# Designing an antibody Fv against a DUF190 domain-containing protein

Our target is a DUF190 domain-containing protein: MRVSLLVFRLPSGTPNAEVGKFVKKLYGQATSSWGGKYTYRRPGLLDGVPHRKLLRGVVIVQRKDLAKVLAFLGEWKALVEVREIRPTVEDLQFLEKEPSAHGGGW

Our starting Fv, its heavy (H:) and light (L:) chains each numbered sequentially, is: VH: EVQLVQSGAEVKKPGSSVKVSCKASGYTFRTHPISWVRQAPGQGLEWMGVILPIYNVTNYAQKFQGRVTITADESTSTAYMELSSLRSEDTAVYYCARAAYRISYDIVYWGQGTLVTVSS VL: NFMLTQPHSVSESPGKTVTISCTRSSGSIDSSSVQWYQQRPGSAPTTVIYENSKRPSGVPDRFSGSIDSSSNSASLTISGLKTEDEADYYCQSLDFDHLAVVFGGGTKLTVL

The two are predicted to dock like this:
């Protein structure tokens, strides 16, 4: 399995509202309705991609999924560095999990 | 000044292959994606694929998957598009085009175009 | 893939304003940025708008782009029309689901 490490951020000066929107669209978000009585999760891009989030702005994906993540980051004009890495056993455990198809009514 | 200069017009037989070159200047070649777009006579623009040289990533339109190969040579600052198993409907002007940013698929700078004619 | 639908042709007199629409068939127009290209007969396309509303250096400010989320469309507006604006115009956006660049069908602008 070929594994890519992505390290990324939005450009300096990006408004906080846009940063928040980027984070939610990339990582997904928990949301609630009825005054917090019900909790939903709205899927982000990475919910459909086998990945490991090491830190905010640091993600591991399979090489075959790199193009999709790069296309998303490009639309937000993110600054991105990519390296091919030798994965740990723990990294492979995250990457071999099927992405949830049950994002449902969250 | 960013410039994309393409190879000259070609006449090809059905079943053969064509390889069009795109020499870039005025910027650091590896830093921006290069797309290939074609236009058949009297028709609109049709995207074929992209290469992101800095990441060694290619992505092809489904229609051309298996027939198109896009490559880049950093030492000559040149991108290439090779289309195989040519048919008469592949007669078109082929453009290379550069993105605005390192990882974006937008297109800002266009080459002059290369006419490829496929006829028996 | 989604489609980007443009009118086949538009015409207007010199000095007037024209608007060319670009309607996305499925998914949100807000999902990715919209670009606009001008192509004069016999020439390569040139970019007149990128990132929905930005102009590359050298493009006059009479060219403007906008997005209308409620109609799921983008628009190119050209004010103070000149005879040199007579060209084909294409919109473009990115289809994330298929990782594909999508062009509109093109609009022929005639300046009478």
């Amino acid at each position: 399995m070929r594994v890519s490490l992505l390290v990324f951020r939005l450009p300096s000066g990006t408004p906080n509202a846009e940063v928040g929107k980027f984070v939610k669209k990339l990582y997904g978000q928990a949301t609630s309705s009825w005054g917090g009585k019900y909790t939903y999760r709205r899927p982000g891009l990475l919910d459909g991609v086998p990945h490991r989030k090491l830190l905010r702005g640091v993600v591991i994906v399979q090489r075959k999924d790199l193009a999709k993540v790069l296309a998303f980051l490009g639309e937000w004009k993110a600054l991105v560095e990519v390296r091919e890495i030798r994965p740990t056993v723990e990294d492979l455990q995250f990457l071999e999990k099927e992405p949830s198809a049950h994002g449902g009514g969250w | 000044e960013v410039q994309l200069v393409q190879s000259g017009a070609e006449v090809k037989k059905p079943g053969s292959s064509v390889k069009v070159s795109c020499k870039a200047s005025g910027y650091t070649f590896r830093t921006h994606p290069i797309s290939w777009v074609r236009q058949a006579p009297g028709q609109g623009l049709e995207w074929m694929g992209v290469i992101l040289p800095i990441y060694n990533v290619t992505n092809y339109a489904q229609k051309f998957q298996g027939r198109v190969t896009i490559t880049a040579d950093e030492s000559t600052s040149t991108a290439y598009m090779e289309l195989s198993s040519l048919r008469s409907e592949d007669t078109a002007v082929y453009y290379c085009a550069r993105a605005a940013y390192r990882i974006s698929y937008d297109i800002v700078y266009w080459g002059q175009g290369t006419l490829v004619t496929v006829s028996s | 893939n989604f489609m980007l639908t443009q009118p086949h042709s538009v015409s207007e007199s010199p000095g007037k304003t024209v608007t060319i629409s670009c309607t996305r068939s499925s998914g949100s127009i807000d999902s990715s940025s919209v670009q606009w290209y001008q192509q004069r007969p016999g020439s390569a396309p040139t970019t007149v708008i990128y990132e929905n509303s930005k102009r590359p250096s050298g493009v006059p400010d009479r060219f403007s782009g906008s997005i209308d989320s409620s109609s799921n469309s983008a628009s190119l507006t050209i004010s103070g029309l000149k005879t040199e604006d007579e060209a084909d115009y294409y919109c473009q956006s990115l289809d994330f689901d298929h990782l594909a660049v999508v062009f509109g069908g093109g609009t022929k602008l005639t300046v009478l």

None of these binders has been made or tested; every structure and outcome is computed.

## Round 1: H:V57I/L:F96D

Compared with the starting design, our first reference, H:V57I/L:F96D produces far looser predicted binding. Originally, H:Val57 rests on Leu66 and Ala67 of a target helix, and L:Phe96 covers Ala71, Phe72 and Glu75 (unprefixed residues are always the target's). The variant cannot be placed reliably. A carboxylate plausibly suits that greasy patch poorly, but either change could be responsible.

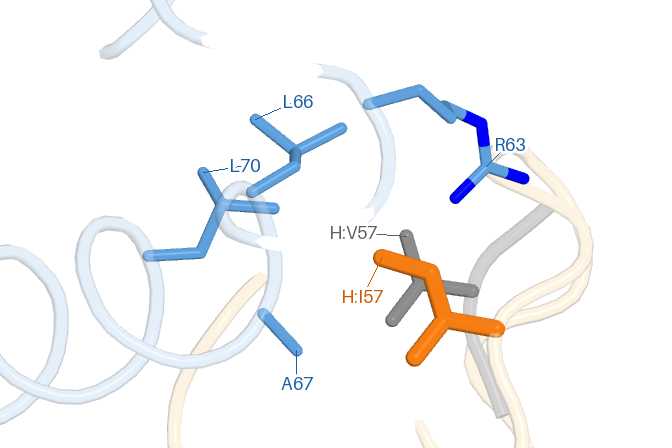
H:V57I beside Leu66 and Ala67, with the old side chain gray, the new one orange and target residues blue. Throughout, dashed lines are the polar contacts of just the one model drawn; the discussion ignores those that don't recur across predictions.

## Round 2: H:Y105I

Introduce H:Y105I and you get essentially no shift in predicted binding. Both side chains lie against Ala71, suggesting that this contact needs no ring. Elsewhere, gains accompany a lost hydrogen bond from H:Tyr55 to Val80's backbone. We keep the tyrosine.

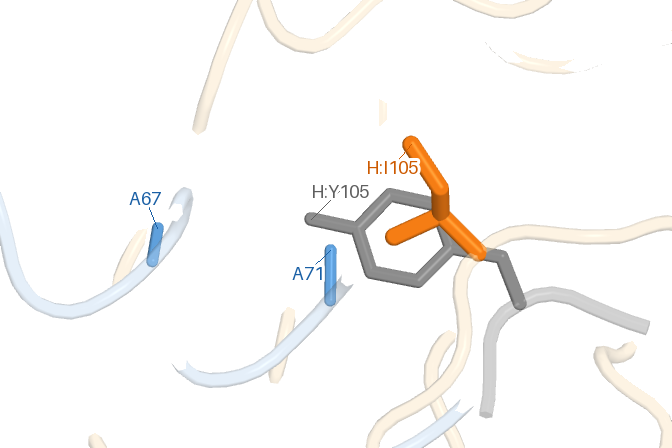
H:Y105I with Ala67 and Ala71.

## Round 3: H:I103Q/L:L99E

Next comes H:I103Q/L:L99E, predicted to be looser than the reference. H:Gln103 reaches Leu70 and bonds to Ala78's backbone, but gives up isoleucine's contacts with Leu73 and Val80. L:Glu99 keeps Lys68, without a salt bridge, and loses Ala67. Perhaps the polar groups cannot repay the lost packing.

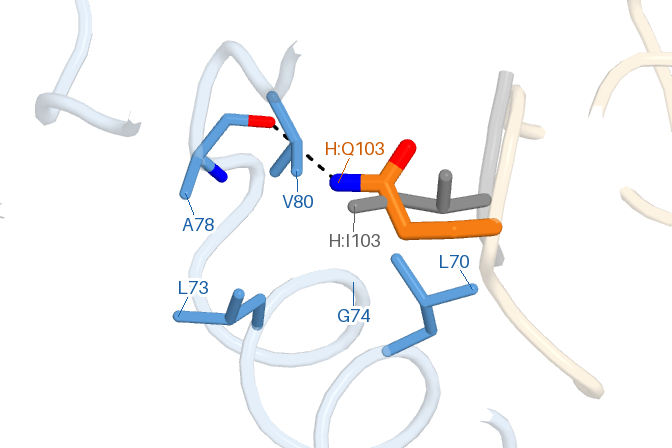
H:I103Q among Leu70, Leu73, Gly74, Ala78 and Val80.

## Round 4: H:I103T/L:S33H

With H:I103T/L:S33H, predicted binding improves. H:Thr103 trades isoleucine's packing on Leu73, Gly74 and Val80 for contact with Leu70 and hydrogen bonds to the Leu70 and Gly74 backbone, a natural job for a short hydroxyl side chain. L:His33 keeps serine's backbone hydrogen bond with Glu75 and also leans against that residue. Both changes enter the reference.

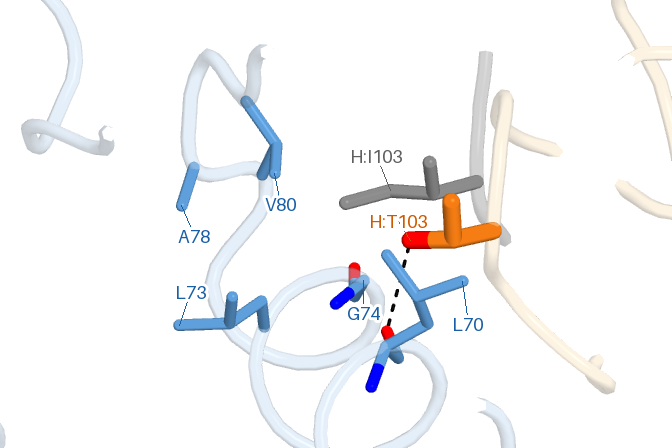
H:I103T among Leu70, Leu73, Gly74 and Val80.

## Round 5: H:Y101S/H:T103I

Against this new reference, H:Y101S/H:T103I produces looser modelled binding. H:Tyr101 touches Gly74 and Lys77, in the loop beyond the helix, and bonds to Lys77's backbone; serine makes no lasting contact. Restoring H:Ile103 also removes threonine's hydrogen bonds, so both losses may matter.

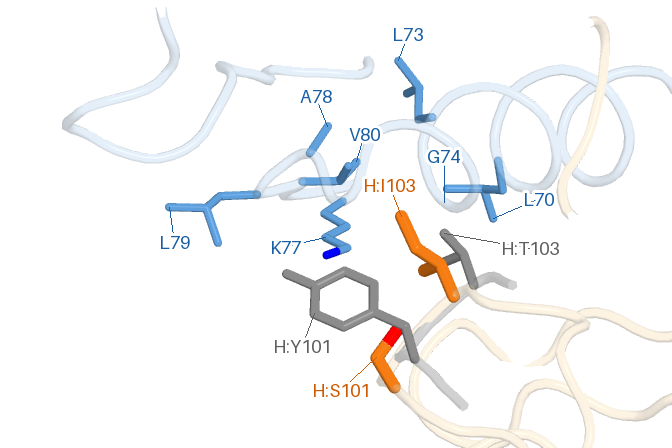
H:Y101S/H:T103I near Leu70, Gly74, Lys77 and Val80.

## Round 6: H:Y101V/L:F96A

Make H:Y101V/L:F96A and you get a steep decline in predicted binding. Two rings disappear, one from Gly74 and Lys77, the other from Ala71, Phe72 and Glu75. No dependable pose emerges, so we can only infer that the smaller side chains cover too little.

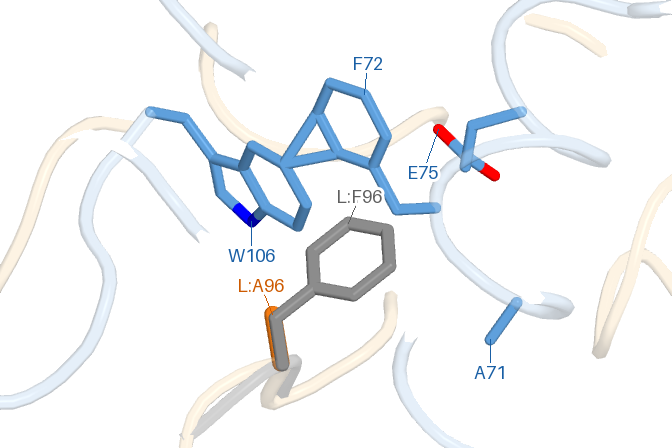
L:F96A, laid onto the earlier design's pose, near Ala71, Phe72 and Glu75.

## Round 7: H:D106Y/L:K54D

Now consider H:D106Y/L:K54D, expected to bind more loosely than the reference. It removes two like-charge pairings, H:Asp106 near Glu75 and L:Lys54 near Lys77. Yet H:Tyr106 only grazes Glu75, L:Asp54 finds no stable partner, and H:Tyr101 loses its bond to Lys77's backbone. Relieving repulsion is apparently not enough here.

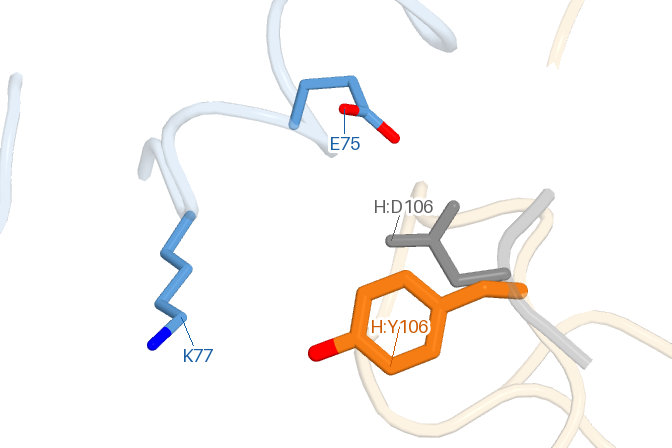
H:D106Y with Glu75 and Lys77.

## Round 8: H:Y101S/L:H33S

For H:Y101S/L:H33S, computed binding worsens. H:Ser101 loses Lys77 and just brushes Gly74, while L:Ser33 exchanges histidine's packing on Glu75 for another hydrogen bond. Reduced contact surface is a plausible cost at both sites.

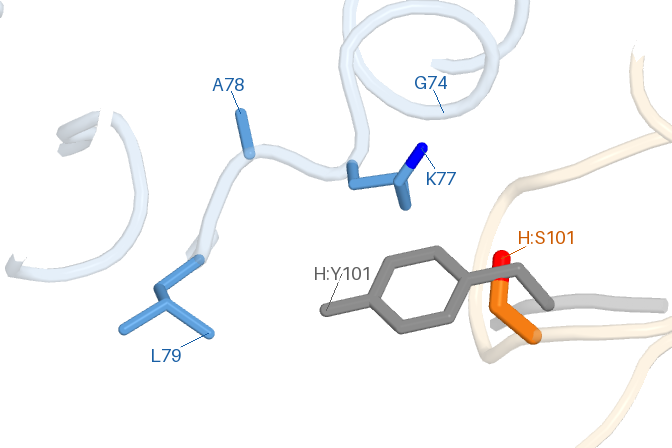
H:Y101S near Gly74 and Lys77.

## Round 9: L:S32I/L:E51D

Relative to the reference, L:S32I/L:E51D produces much looser predicted binding. L:Ile32 meets Glu75 more fully than serine does, and L:Asp51 preserves the Lys77 salt bridge, so the local contacts don't explain it. Farther away, H:Leu52 leaves Leu70 and H:Tyr101 loses its hydrogen bond, which may reflect a shifted fit.

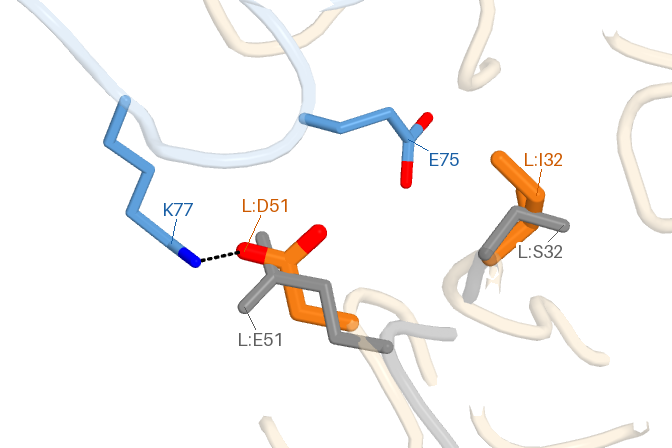
L:S32I/L:E51D with Glu75 and Lys77.

## Round 10: H:Y101I/L:E51L

Put in H:Y101I/L:E51L and predicted binding falls sharply. H:Ile101 retains only Gly74, and uncharged L:Leu51 cannot replace glutamate's salt bridge. Lys77 thus loses two partners at once, a likely reason for the drop.

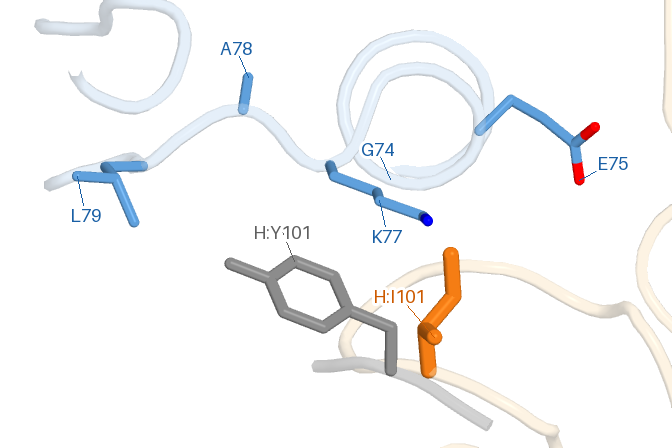
H:Y101I near Gly74, Glu75 and Lys77.

## Round 11: H:Y55M/H:Y101H

Here is H:Y55M/H:Y101H, modelled as looser than the reference. H:Tyr55 spans Leu70 on the helix and Val82 on a strand; methionine abandons Leu70 and lies along Val82, Arg83 and Glu84. H:His101 still touches Lys77 but loses Gly74 and the backbone bond. Neither seems to reproduce tyrosine's fit.

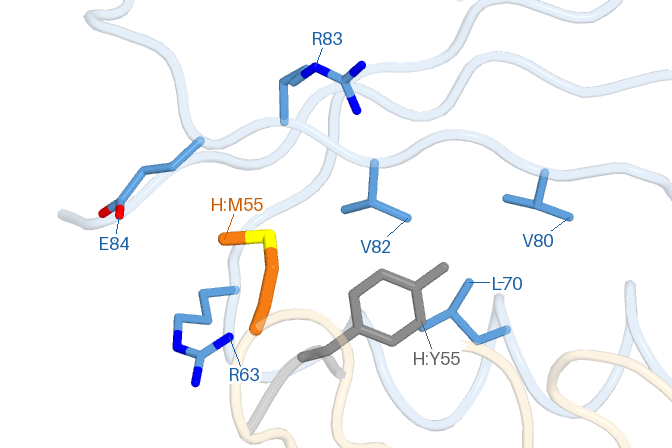
H:Y55M among Leu70, Val82, Arg83 and Glu84.

## Round 12: L:H33S

With L:H33S alone, predicted binding worsens. Serine adds a hydrogen bond to Glu75 but no longer packs against it. This isolates histidine's contribution, and suggests that its ring is worth more than serine's extra bond.

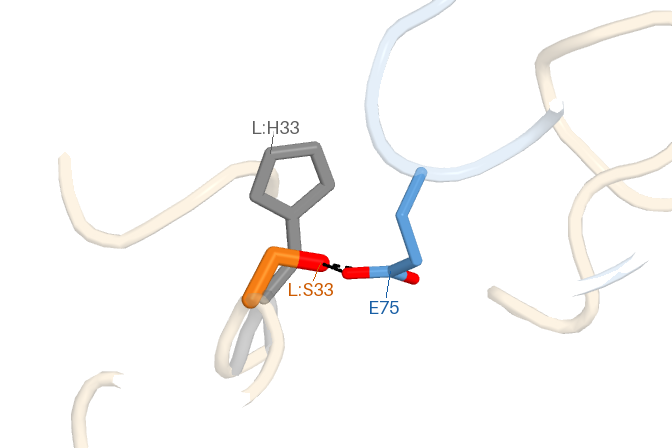
L:H33S beside Glu75.

## Round 13: H:Y101R/L:D97T

Set against the reference, H:Y101R/L:D97T gives weaker computed binding. H:Arg101 bonds to the backbone of Gly74 instead of Lys77, and rests against that lysine, where a positive charge may be unwelcome. L:Thr97 gains a backbone hydrogen bond with Lys68, which aspartate hardly reaches.

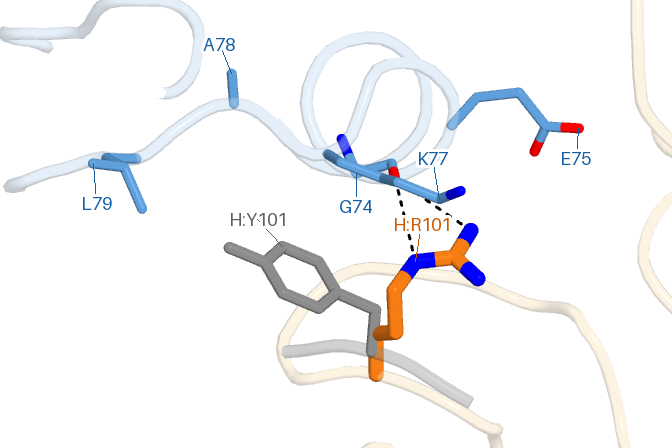
H:Y101R near Gly74 and Lys77.

## Round 14: H:L52F/H:Y101M

Introduce H:L52F/H:Y101M and you see a large decline in predicted binding. H:Phe52 loses leucine's contact with Leu70, H:Met101 keeps only the Lys77 packing, and H:Thr103 loses its bond to Leu70. The disturbance appears to spread beyond the changed residues.

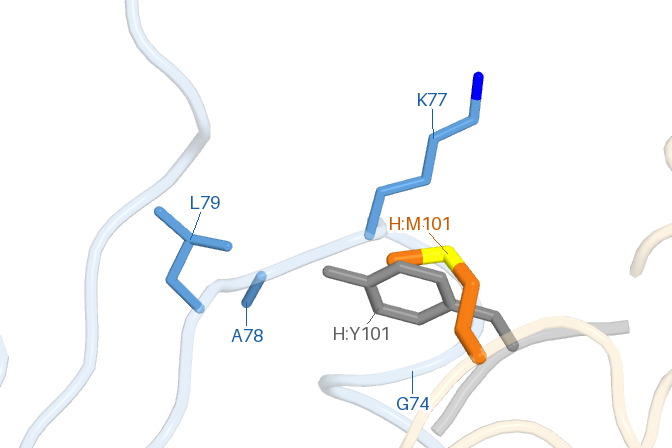
H:Y101M near Gly74 and Lys77.

## Round 15: H:L52W/H:Y55A

Take H:L52W/H:Y55A, predicted to be about level with the reference. H:Trp52 extends from Leu70 onto Ala67 and Ala71, while H:Ala55 lets go of Leu70 but keeps Val82. Elsewhere, H:Arg30 gains a salt bridge to Glu81 and light-chain packing on Glu75 recedes. Gains and losses may cancel, and the reference stays.

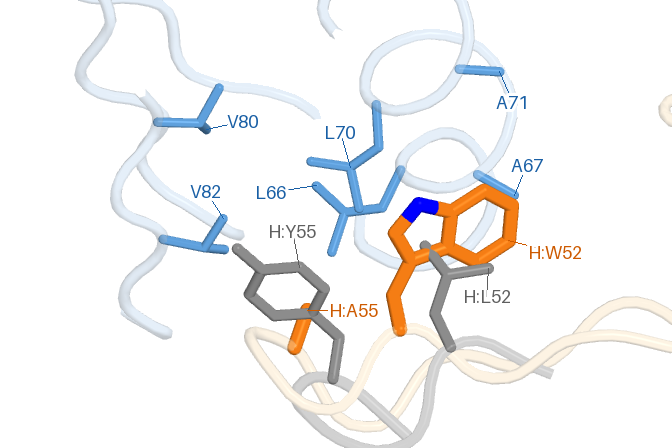
H:L52W/H:Y55A with Ala67, Leu70, Ala71 and Val82.

## Round 16: L:L99A

For L:L99A, modelled binding improves. Alanine touches Ala67 and Lys68, just as leucine does. Around it, H:Asn59 now meets Ala67, H:Tyr105 bonds to Ala67's backbone and L:His33 adds a bond to Glu75, although H:Tyr55 loses one with Arg63. Less bulk may let the helix settle closer. We carry this forward.

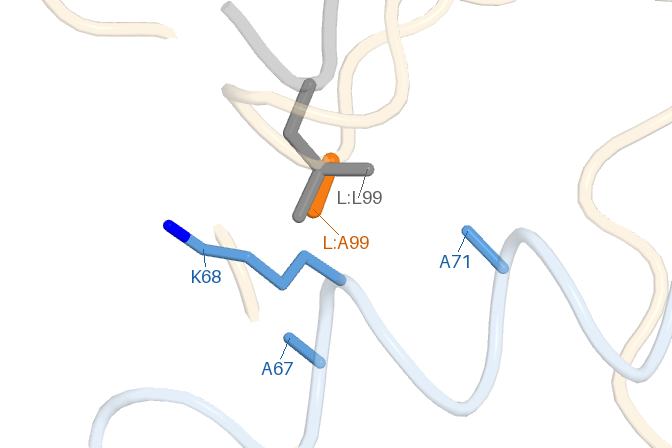
L:L99A with Ala67, Lys68 and Ala71.

## Round 17: H:Y105F/H:D106N

Compared with that reference, H:Y105F/H:D106N produces tighter predicted binding. H:Phe105 stays on Ala71 while giving up tyrosine's bond to Ala67. H:Asn106 turns a like-charge encounter with Glu75 into a hydrogen bond. That is an appealing explanation, though neither change is tested alone. We keep both.

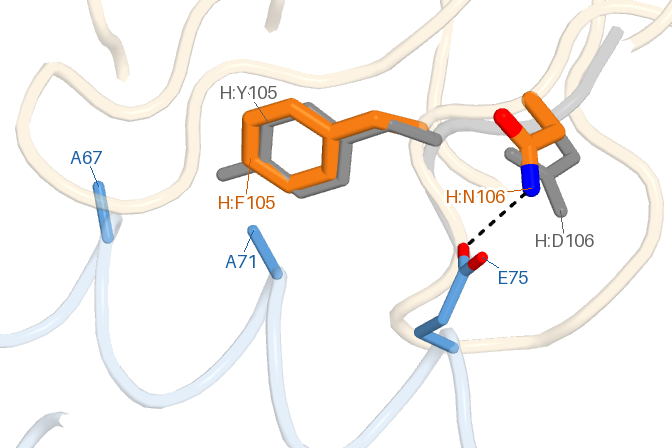
H:Y105F/H:D106N with Ala67, Ala71 and Glu75.

## The resulting design

The best design carries H:I103T/H:Y105F/H:D106N/L:S33H/L:L99A. Its interface is confidently modelled, and it is predicted to bind far better than the start.

Its sequence is: VH: EVQLVQSGAEVKKPGSSVKVSCKASGYTFRTHPISWVRQAPGQGLEWMGVILPIYNVTNYAQKFQGRVTITADESTSTAYMELSSLRSEDTAVYYCARAAYRTSFNIVYWGQGTLVTVSS VL: NFMLTQPHSVSESPGKTVTISCTRSSGSIDSSHVQWYQQRPGSAPTTVIYENSKRPSGVPDRFSGSIDSSSNSASLTISGLKTEDEADYYCQSLDFDHAAVVFGGGTKLTVL

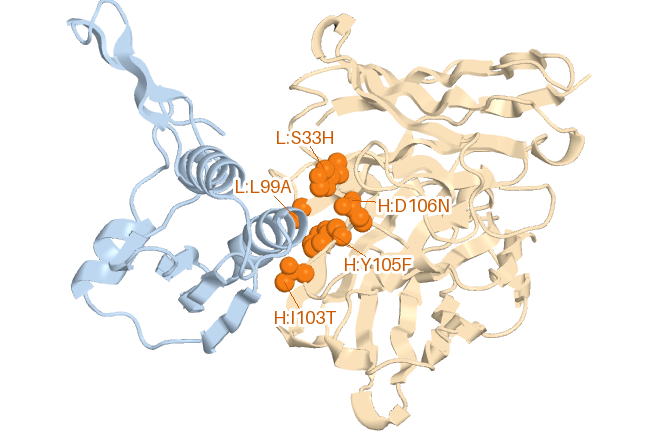
The final complex, with the target pale blue, the binder pale orange and side chains that differ from the start as orange spheres.

## What this target wants

Along the helix from Leu66 to Glu75, the predictions favor well-sized nonpolar side chains: H:Val57 on Leu66, H:Leu52 and H:Tyr55 on Leu70, and H:Phe105 and L:Phe96 on Ala71. Beside Ala67 and Lys68, small L:Ala99 beats leucine.

Toward the helix's end, they favor polar partners: H:Thr103 for the backbone, L:His33 and neutral H:Asn106 for Glu75, and L:Glu51 with H:Tyr101 for Lys77. Among the retained changes, only L:His33 and L:Ala99 show a benefit individually.

The predictions argue against replacing H:Tyr101, L:Phe96 or L:Glu51: every such variant fares worse, though each carries a second change. They also caution against giving up good packing merely to add a hydrogen bond.